# Shaping a nanobody against a MarR family regulator

The target is a transcriptional regulator of the MarR family. Its site spans helices and neighbouring loops, with acidic, polar and basic side chains close together.

Target sequence: MGIEQDIQQSQFRNSFQKAAINLLYTSGWLRDRMKVLFDKEDITAQQFNILRILRGSFPTPLSTLQIRDRMLEKMSDTSRLVDRLVVKGLVKKITAETDRRLVDVLITEKGKKLLSRIDAQQTEMDAILNNLTEKEAEQLSELLDKMRSAIG

Starting nanobody: EVQLVESGGGLVQPGGSLTLSCAASGFTFSIYEMAWYRQAPGKKRELVAGITRTGKGYYADSVKGRFTISRDNAKNSVYLQMNSLRAEDTAVYYCAAENEDYGAPEPSEYWGQGTLVTVSS

The two are predicted to dock like this:
């Protein structure tokens, strides 16, 4: 079973077109499988990324700008994402000690417990790619990096 | 064409109840978290309640215990049941759809045009 059956297209212009379409299709396929894992905890992928950033910095709080700079995808409205996490009880806002006009963000105990439950599912996350050997996963990563490399 | 159309706003006395509805069309409703925001005159828009794709509601402290959000994916609709209304609940209420998945081709958000709720004796 391959990309031809997955999108019901038997003819591609060349191998580069086939690879590009396959990459786009596979990205969506992976996103959908990861969504199932995050839905078990009623969070989104971007919310998960914020929680991990904050846990990694704990006990040092981070501003919304610092969170944005560390995110995998830089969202234009990180403050709104944080506000939803506050209402979910997973993070809290505090007044920055050095400047009372600044607001910093800390992960809560509820947020840390949520991440611990997701960490326990890491084998399930890795299992999404179990059709690949570890060597094949390494090779795939190298090819993806090569695709994005600047030609010097 | 994407549409989020709010309805159910109006004038109500303190202590009263209203149900807001938001009908969605033109996009894949089930992949979005839905939310209600409100904006009182002279104030910034604030999150009131949200509901995840799996149907779990979450609420701002100011409305916990009084408001209930729900969604019906078969009807592409989200609802806000507002009980024990207070004068400070007076605002324009906006329905929003939010998608926060990595690399999603769909837009990250859609907004309705709002429905006015006035709580006054």
């Amino acid at each position: 079973m391959g990309i031809e059956q997955d999108i019901q297209q038997s003819q591609f212009r060349n191998s580069f077109q086939k690879a590009a379409i396959n990459l786009l299709y596979t990205s969506g396929w992976l996103r959908d499988r990861m969504k199932v894992l995050f839905d078990k905890e009623d969070i989104t992928a971007q919310q998960f990324n914020i929680l991990r950033i904050l846990r990694g910095s704990f006990p040092t709080p981070l501003s919304t700008l610092q969170i944005r700079d560390r995110m995998l995808e830089k969202m234009s409205d990180t403050s709104r994402l944080v506000d939803r996490l506050v209402v979910k009880g997973l993070v809290k806002k505090i007044t920055a000690e050095t400047d009372r006009r600044l607001v910093d963000v800390l992960i809560t105990e509820k947020g840390k417990k949520l991440l611990s439950r997701i960490d326990a599912q890491q084998t399930e996350m890795d299992a999404i790619l179990n059709n690949l050997t570890e060597k094949e996963a390494e090779q795939l990563s190298e090819l993806l990096d090569k695709m994005r490399s600047a030609i010097g | 064409e994407v549409q989020l159309v709010e309805s159910g706003g109006g004038l109500v006395q303190p202590g009263g109840s209203l149900t807001l509805s938001c009908a969605a069309s033109g996009f894949t409703f089930s992949i979005y978290e839905m939310a209600w925001y409100r904006q009182a005159p002279g104030k910034k828009r604030e999150l009131v309640a949200g509901i995840t794709r799996t149907g779990k509601g979450y609420y701002a402290d100011s409305v916990k215990g009084r408001f209930t959000i729900s969604r019906d994916n078969a009807k592409n609709s989200v609802y806000l049941q507002m009980n024990s209304l207070r004068a400070e609940d007076t605002a324009v209420y906006y329905c929003a759809a939010e998608n926060e998945d990595y690399g999603a081709p769909e837009p990250s958000e859609y907004w309705g045009q709002g429905t006015l709720v006035t709580v006054s004796s």

Every structure here, and every gain, loss or tie, is computed rather than measured. Residues are numbered sequentially along each chain, not by an antibody scheme. Each design modifies the current lead, initially the starting nanobody.

## 1. Y58→P + E100→G + Y102→D

In the binder, Y58 (CDR2) rests against target V87 and K88, E100 (CDR3) pairs with target R84, and Y102 (CDR3) hydrogen-bonds to target A45's backbone. Do these replacements improve recognition? No, predicted recognition worsens, and the current lead stays. No reliable pose emerges to explain why.

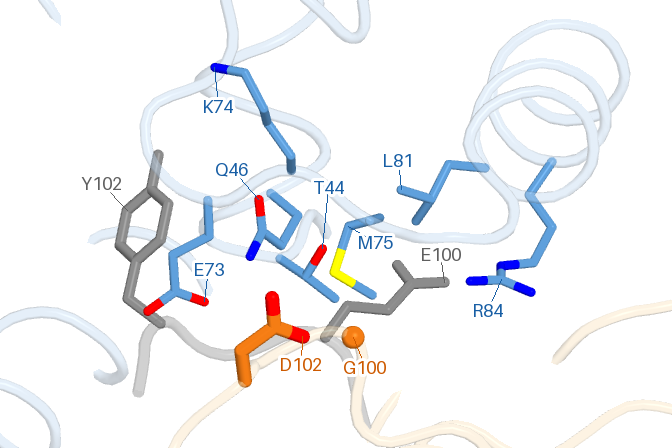
Y102→D and E100→G laid onto the earlier pose, with old side chains gray, new ones orange, and target residues, including Q46 and R84, blue. Here and below, any dashes link polar atoms that lie close in one sampled model; the discussion ignores those that don't recur across predictions.

## 2. T52→N + Y102→F

Binder T52 (CDR2) hydrogen-bonds to target D42, while binder Y102 lies against target A45, Q46, N49, L72 and E73. Does this pair affect predicted binding? It doesn't appear to, so neither is kept. N52 bonds to target K88 and D42's backbone. F102 keeps the packing without the hydrogen bond, suggesting that the hydroxyl is dispensable or compensated for.

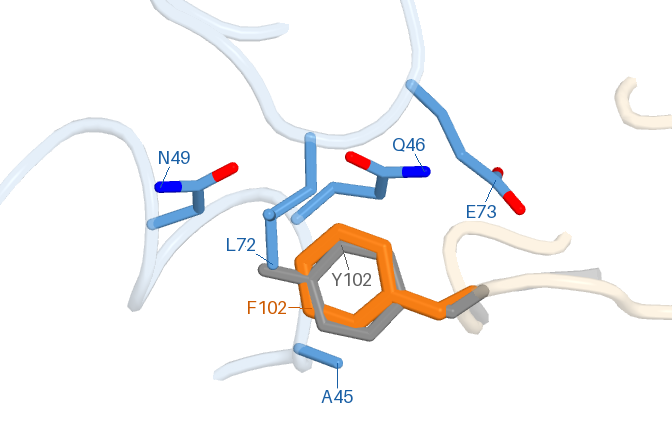
Y102→F beside target A45, Q46 and L72.

## 3. T52→Y + R53→Y + E100→Q

In CDR2, T52 engages target D42 and R53 pairs with target D39; binder E100 bonds to target T44, Q47 and R84. Do these replacements loosen the hold? Yes, the modelled hold is reduced, and they are dropped. There is no trustworthy pose, though removing complementary charges or crowding position 52 could contribute.

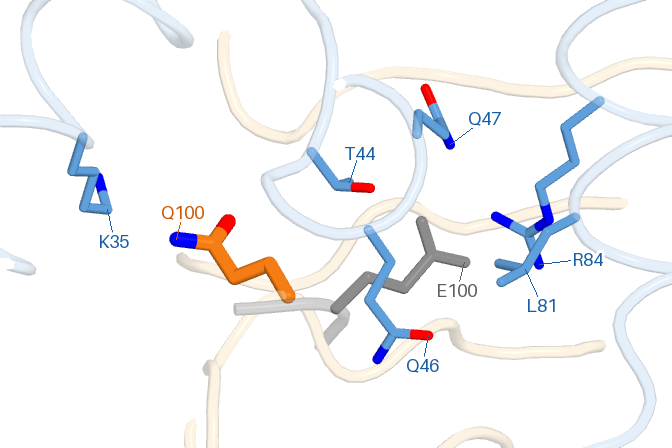
E100→Q near target T44, Q47 and R84.

## 4. I31→D + Y102→I

Binder I31 (CDR1) only grazes target K35, while binder Y102 lies along target A45 and its neighbours. Is this variant worse than the current lead? No, it is predicted to bind better, and both replacements carry forward. D31 forms a salt bridge with target K35, and I102 keeps a smaller footprint on target A45, Q46 and L72. The charge pair plausibly helps, although it is not tested alone.

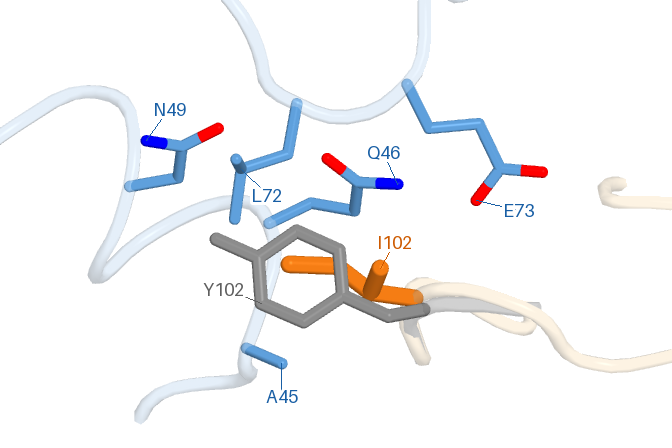
Y102→I beside target A45, Q46 and L72.

## 5. E33→W + E100→T

Binder E33 (CDR1) pairs with target R84 and K88, and binder E100 shares that arginine. Do these replacements confer improved recognition? No, computed recognition worsens sharply, and the current lead stands. Without a dependable pose, we can only infer that this basic patch suffers from losing both acids, or from tryptophan's bulk at 33.

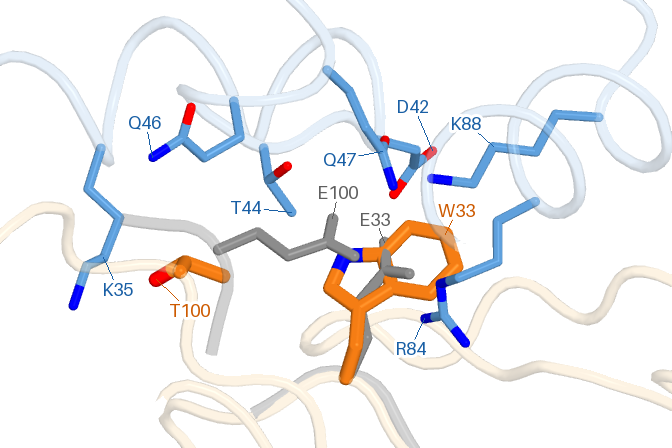
E100→T and E33→W laid onto the earlier pose, near target R84 and K88.

## 6. Y58→D + G103→Q

Binder Y58 hydrogen-bonds to target R84, and the backbone of G103 (CDR3) to target R31 and E73. Do these changes affect binding? They seem to: predicted binding improves, making this the current lead.

Those bonds disappear, but D58 still meets target V87 and K88, Q103 leans on target R31, and binder E33 gains a hydrogen bond to target Q47. Such mixed changes do not readily explain the gain.

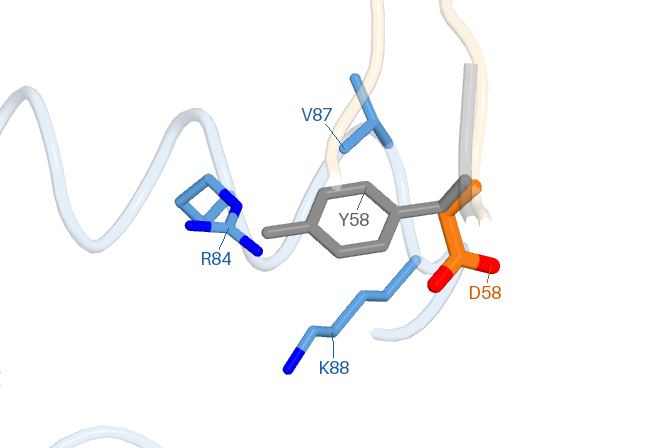
Y58→D beside target R84, V87 and K88.

## 7. G50→W + I51→E

In CDR2, G50 and I51 merely brush target R84. Does replacing them reduce the hold? Yes, the predicted hold is greatly reduced, and neither is retained. No convincing pose results. Tryptophan may not fit where glycine sits, and a charge replacing isoleucine may disturb the nanobody's own packing.

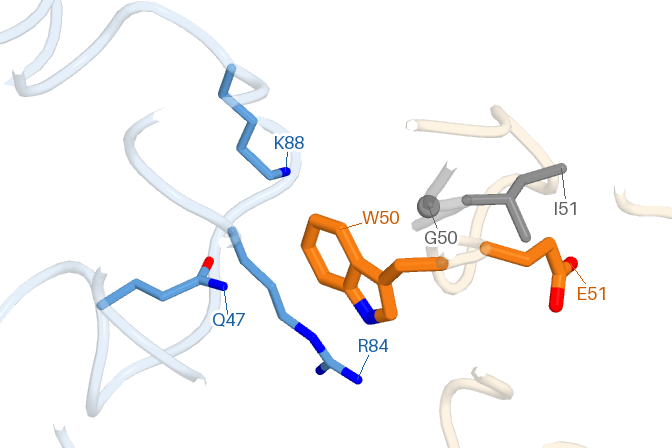
G50→W and I51→E near target Q47, R84 and K88.

## 8. T52→S + T54→S

Both CDR2 threonines hydrogen-bond to target D42, and T54 also touches target D39. Does trimming them to serine affect computed binding? Apparently not, so the current lead remains. The serines keep the bonds to D42 while the D39 contact goes, suggesting that the hydroxyls matter more than the methyl groups.

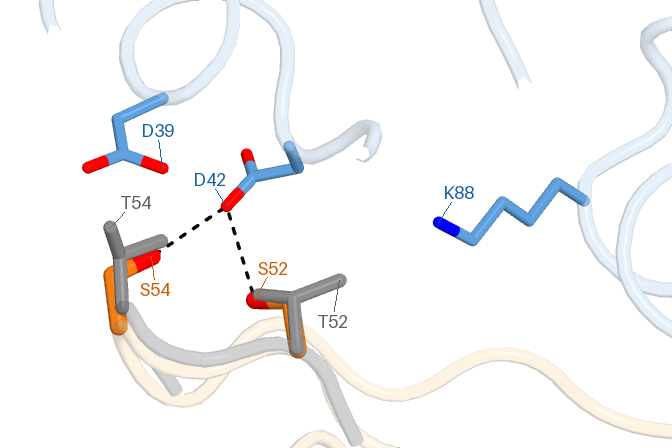
T52→S and T54→S beside target D39 and D42.

## 9. D58→Y + E106→G

Binder D58 sits against target V87 and K88, while E106 (CDR3) has no lasting partner. Is this variant worse at binding? No, it is predicted to be better, and becomes the current lead.

The pose shifts. Y58 regains its bond to target R84, G106 bonds backbone to backbone with target S76, and binder E98 reaches target T44 and Q47. Since opposite replacements at 58 both accompany gains, the accompanying changes may matter more; here glycine may let CDR3 settle differently.

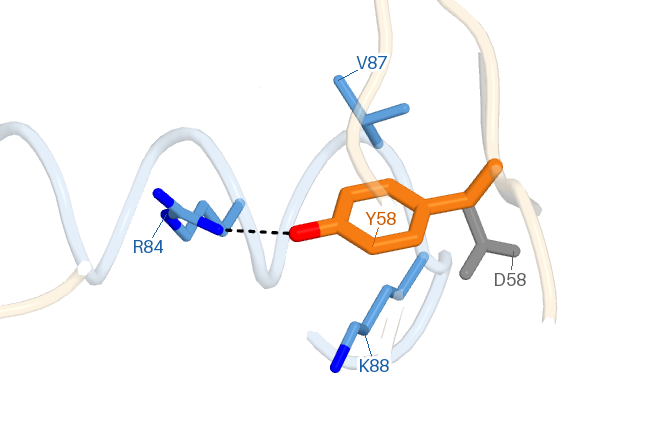
D58→Y beside target R84, V87 and K88.

## 10. A35→W + I102→G + E109→D

Binder A35 (CDR1) scarcely reaches target R84. In CDR3, I102 now touches target E73, while E109 touches target R80 and pairs with R84. Does this trio improve recognition? Yes, modelled recognition improves, and all are kept.

W35 lies against target R84 and K88, D109 pairs with target R80 and R84, and G102 makes almost no contact. The binder's framework joins in, Y37 engaging target R84 and L47 target D83. An aromatic ring suits the long stems of arginine and lysine, which may contribute.

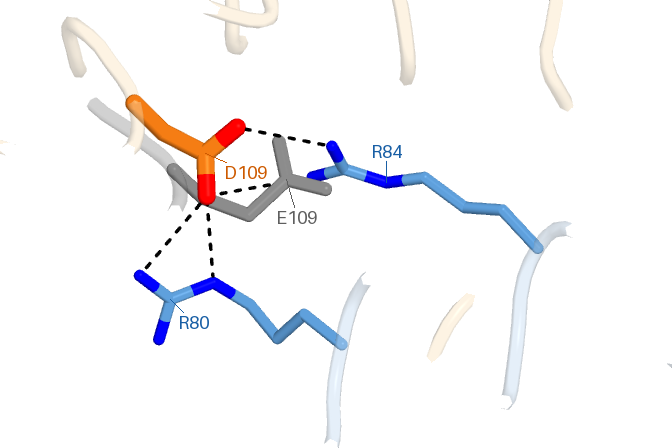
E109→D beside target R80 and R84.

## 11. W35→A + G102→Y

Binder W35 covers target R84 and K88, whereas binder G102 skims target E73. Does restoring the starting residues affect binding? It seems to: predicted binding weakens, so the current lead stays. Y102 meets target R31, Q46 and E73, but binder A35 hardly reaches target R84, and binder Y37 loses it. Packing around that arginine probably outweighs what tyrosine adds at 102.

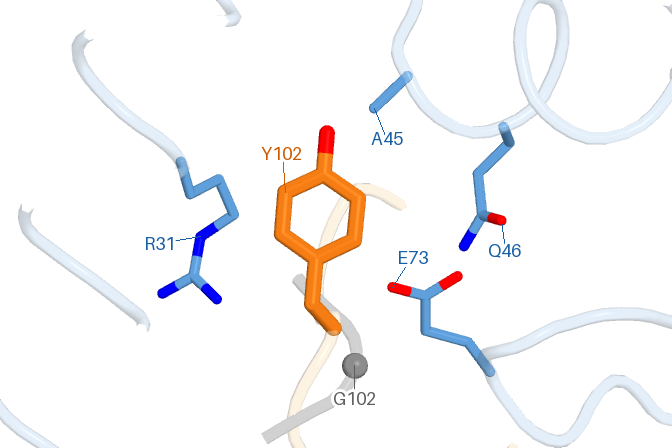
G102→Y near target R31, Q46 and E73.

## 12. T52→S + E100→G + D109→E

Binder T52 bonds to target D42, binder E100 now only touches target T44, and binder D109 pairs with target R80 and R84. Do these replacements weaken the hold? No, the computed hold is unaffected, and the current lead is unchanged. S52 and E109 keep the same partners, and G100 bonds to target A45's backbone. The glutamate at 100 may be expendable now that binder E98 serves its former partners.

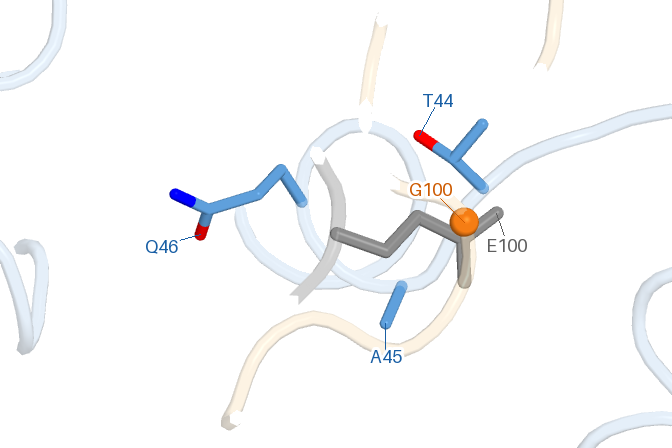
E100→G beside target T44, A45 and Q46.

## 13. E33→T + T52→K

Binder E33 bonds to target Q47 and pairs with K88, while binder T52 holds target D42. Is this variant worse than the current lead? Yes, it is predicted to be far worse, and is set aside with no credible pose. Lysine near aspartate sounds attractive, but it may be too long here, and threonine at 33 cannot supply a salt bridge.

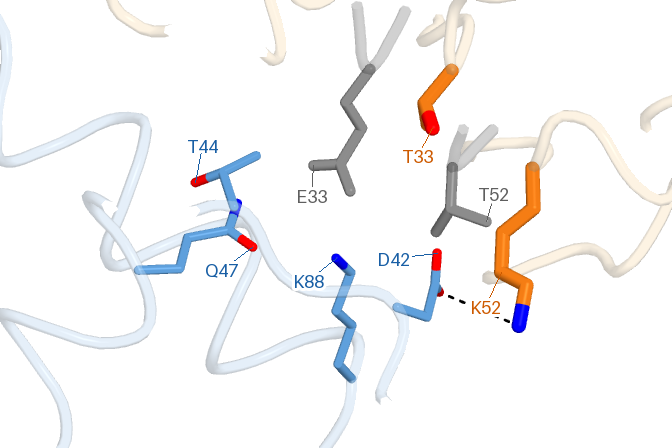
T52→K and E33→T near target D42, Q47 and K88.

## 14. Y59→V + Q103→S

Binder Y59 (CDR2) and Q103 make only glancing contact with target V87 and R31, respectively. Does replacing them improve recognition? No, predicted recognition is unaffected, and neither carries forward. V59 stays marginal, and S103 hydrogen-bonds to target R31. A bond at the rim may gain little over bonding to water.

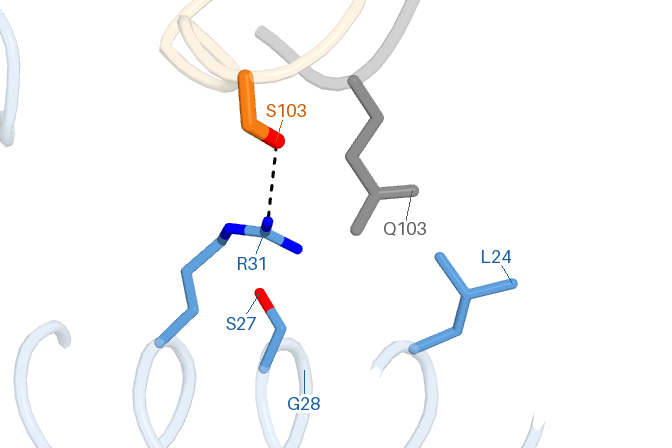
Q103→S near target G28 and R31.

## 15. T52→I + E98→D

Binder T52 bonds to target D42, while E98 (CDR3) engages target T44, Q47, L81 and R84. Do these replacements affect binding? They seem to: modelled binding weakens greatly, and both are dropped. I52 touches target D42 without a hydrogen bond, and D98 retains only the salt bridge to target R84. The missing hydroxyl and the shorter reach probably cost polar contacts, though their shares cannot be separated.

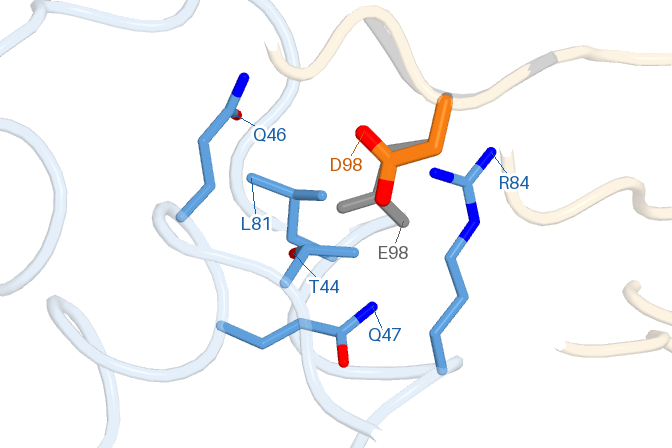
E98→D among target T44, Q47, L81 and R84.

## 16. Y59→F + S108→T

Binder Y59 grazes target V87, and S108 (CDR3) rests on target M75. Does this pair reduce the hold? No, the expected hold is much the same, and the current lead stays. F59 remains peripheral, while T108 touches target L81 and bonds to D77's backbone, apparently an even trade.

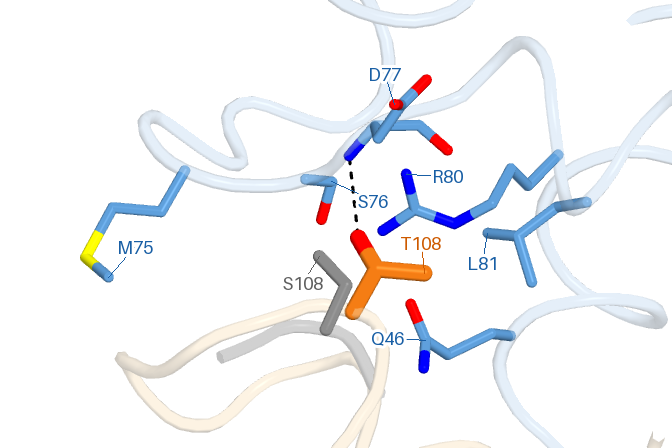
S108→T near target M75, D77 and L81.

## 17. Q103→A + D109→E

Binder Q103 hardly meets target R31, and binder D109 pairs with target R80 and R84. Is this variant worse than the current lead? No, their predicted binding is comparable, so it is not adopted. A103 has no stable contact, and E109 keeps the salt bridges, suggesting that charge matters more than length at 109.

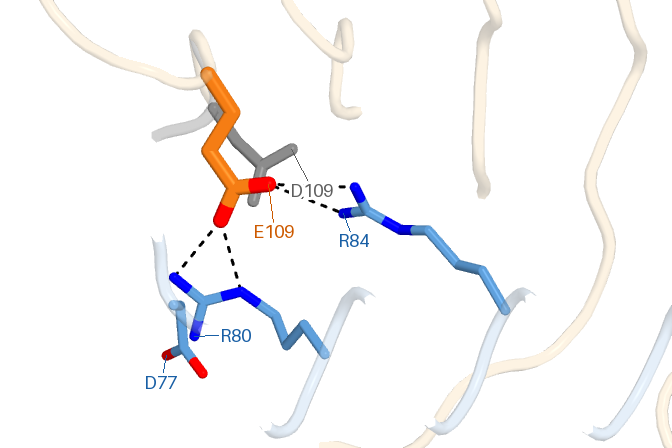
D109→E beside target R80 and R84.

## What this target wants

Design 10 is the overall best, predicted to bind far better than the start. It carries I31→D + A35→W + Y102→G + G103→Q + E106→G + E109→D.

Final sequence: EVQLVESGGGLVQPGGSLTLSCAASGFTFSDYEMWWYRQAPGKKRELVAGITRTGKGYYADSVKGRFTISRDNAKNSVYLQMNSLRAEDTAVYYCAAENEDGQAPGPSDYWGQGTLVTVSS

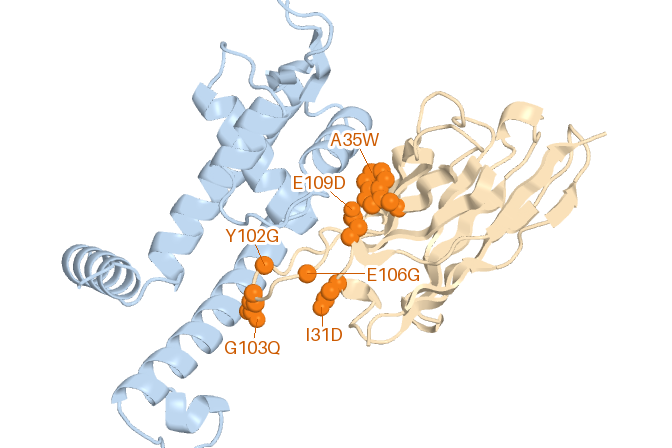
The final complex, with the target pale blue, the binder pale orange, and side chains differing from the start as orange spheres.

The predictions favor surrounding target R80, R84 and K88 with acids and aromatic rings. The binder supplies glutamate at 33 and 98, either acid at 109, and packing from W35, Y37, Y58 and W111, supported by L47. Across the site, they favor small hydrogen-bonding residues at binder 52 and 54 for target D42, binder R53 for target D39, and binder D31 for target K35.

In the final pose, binder positions 59, 100, 103 and 108 look tolerant, and 102 needs no large side chain. The predictions disfavor designs that remove the acid at 33, shorten 98, put large or nonpolar residues at 52, or add bulk at 50 and charge at 51, though each warning rests on replacements made in combination.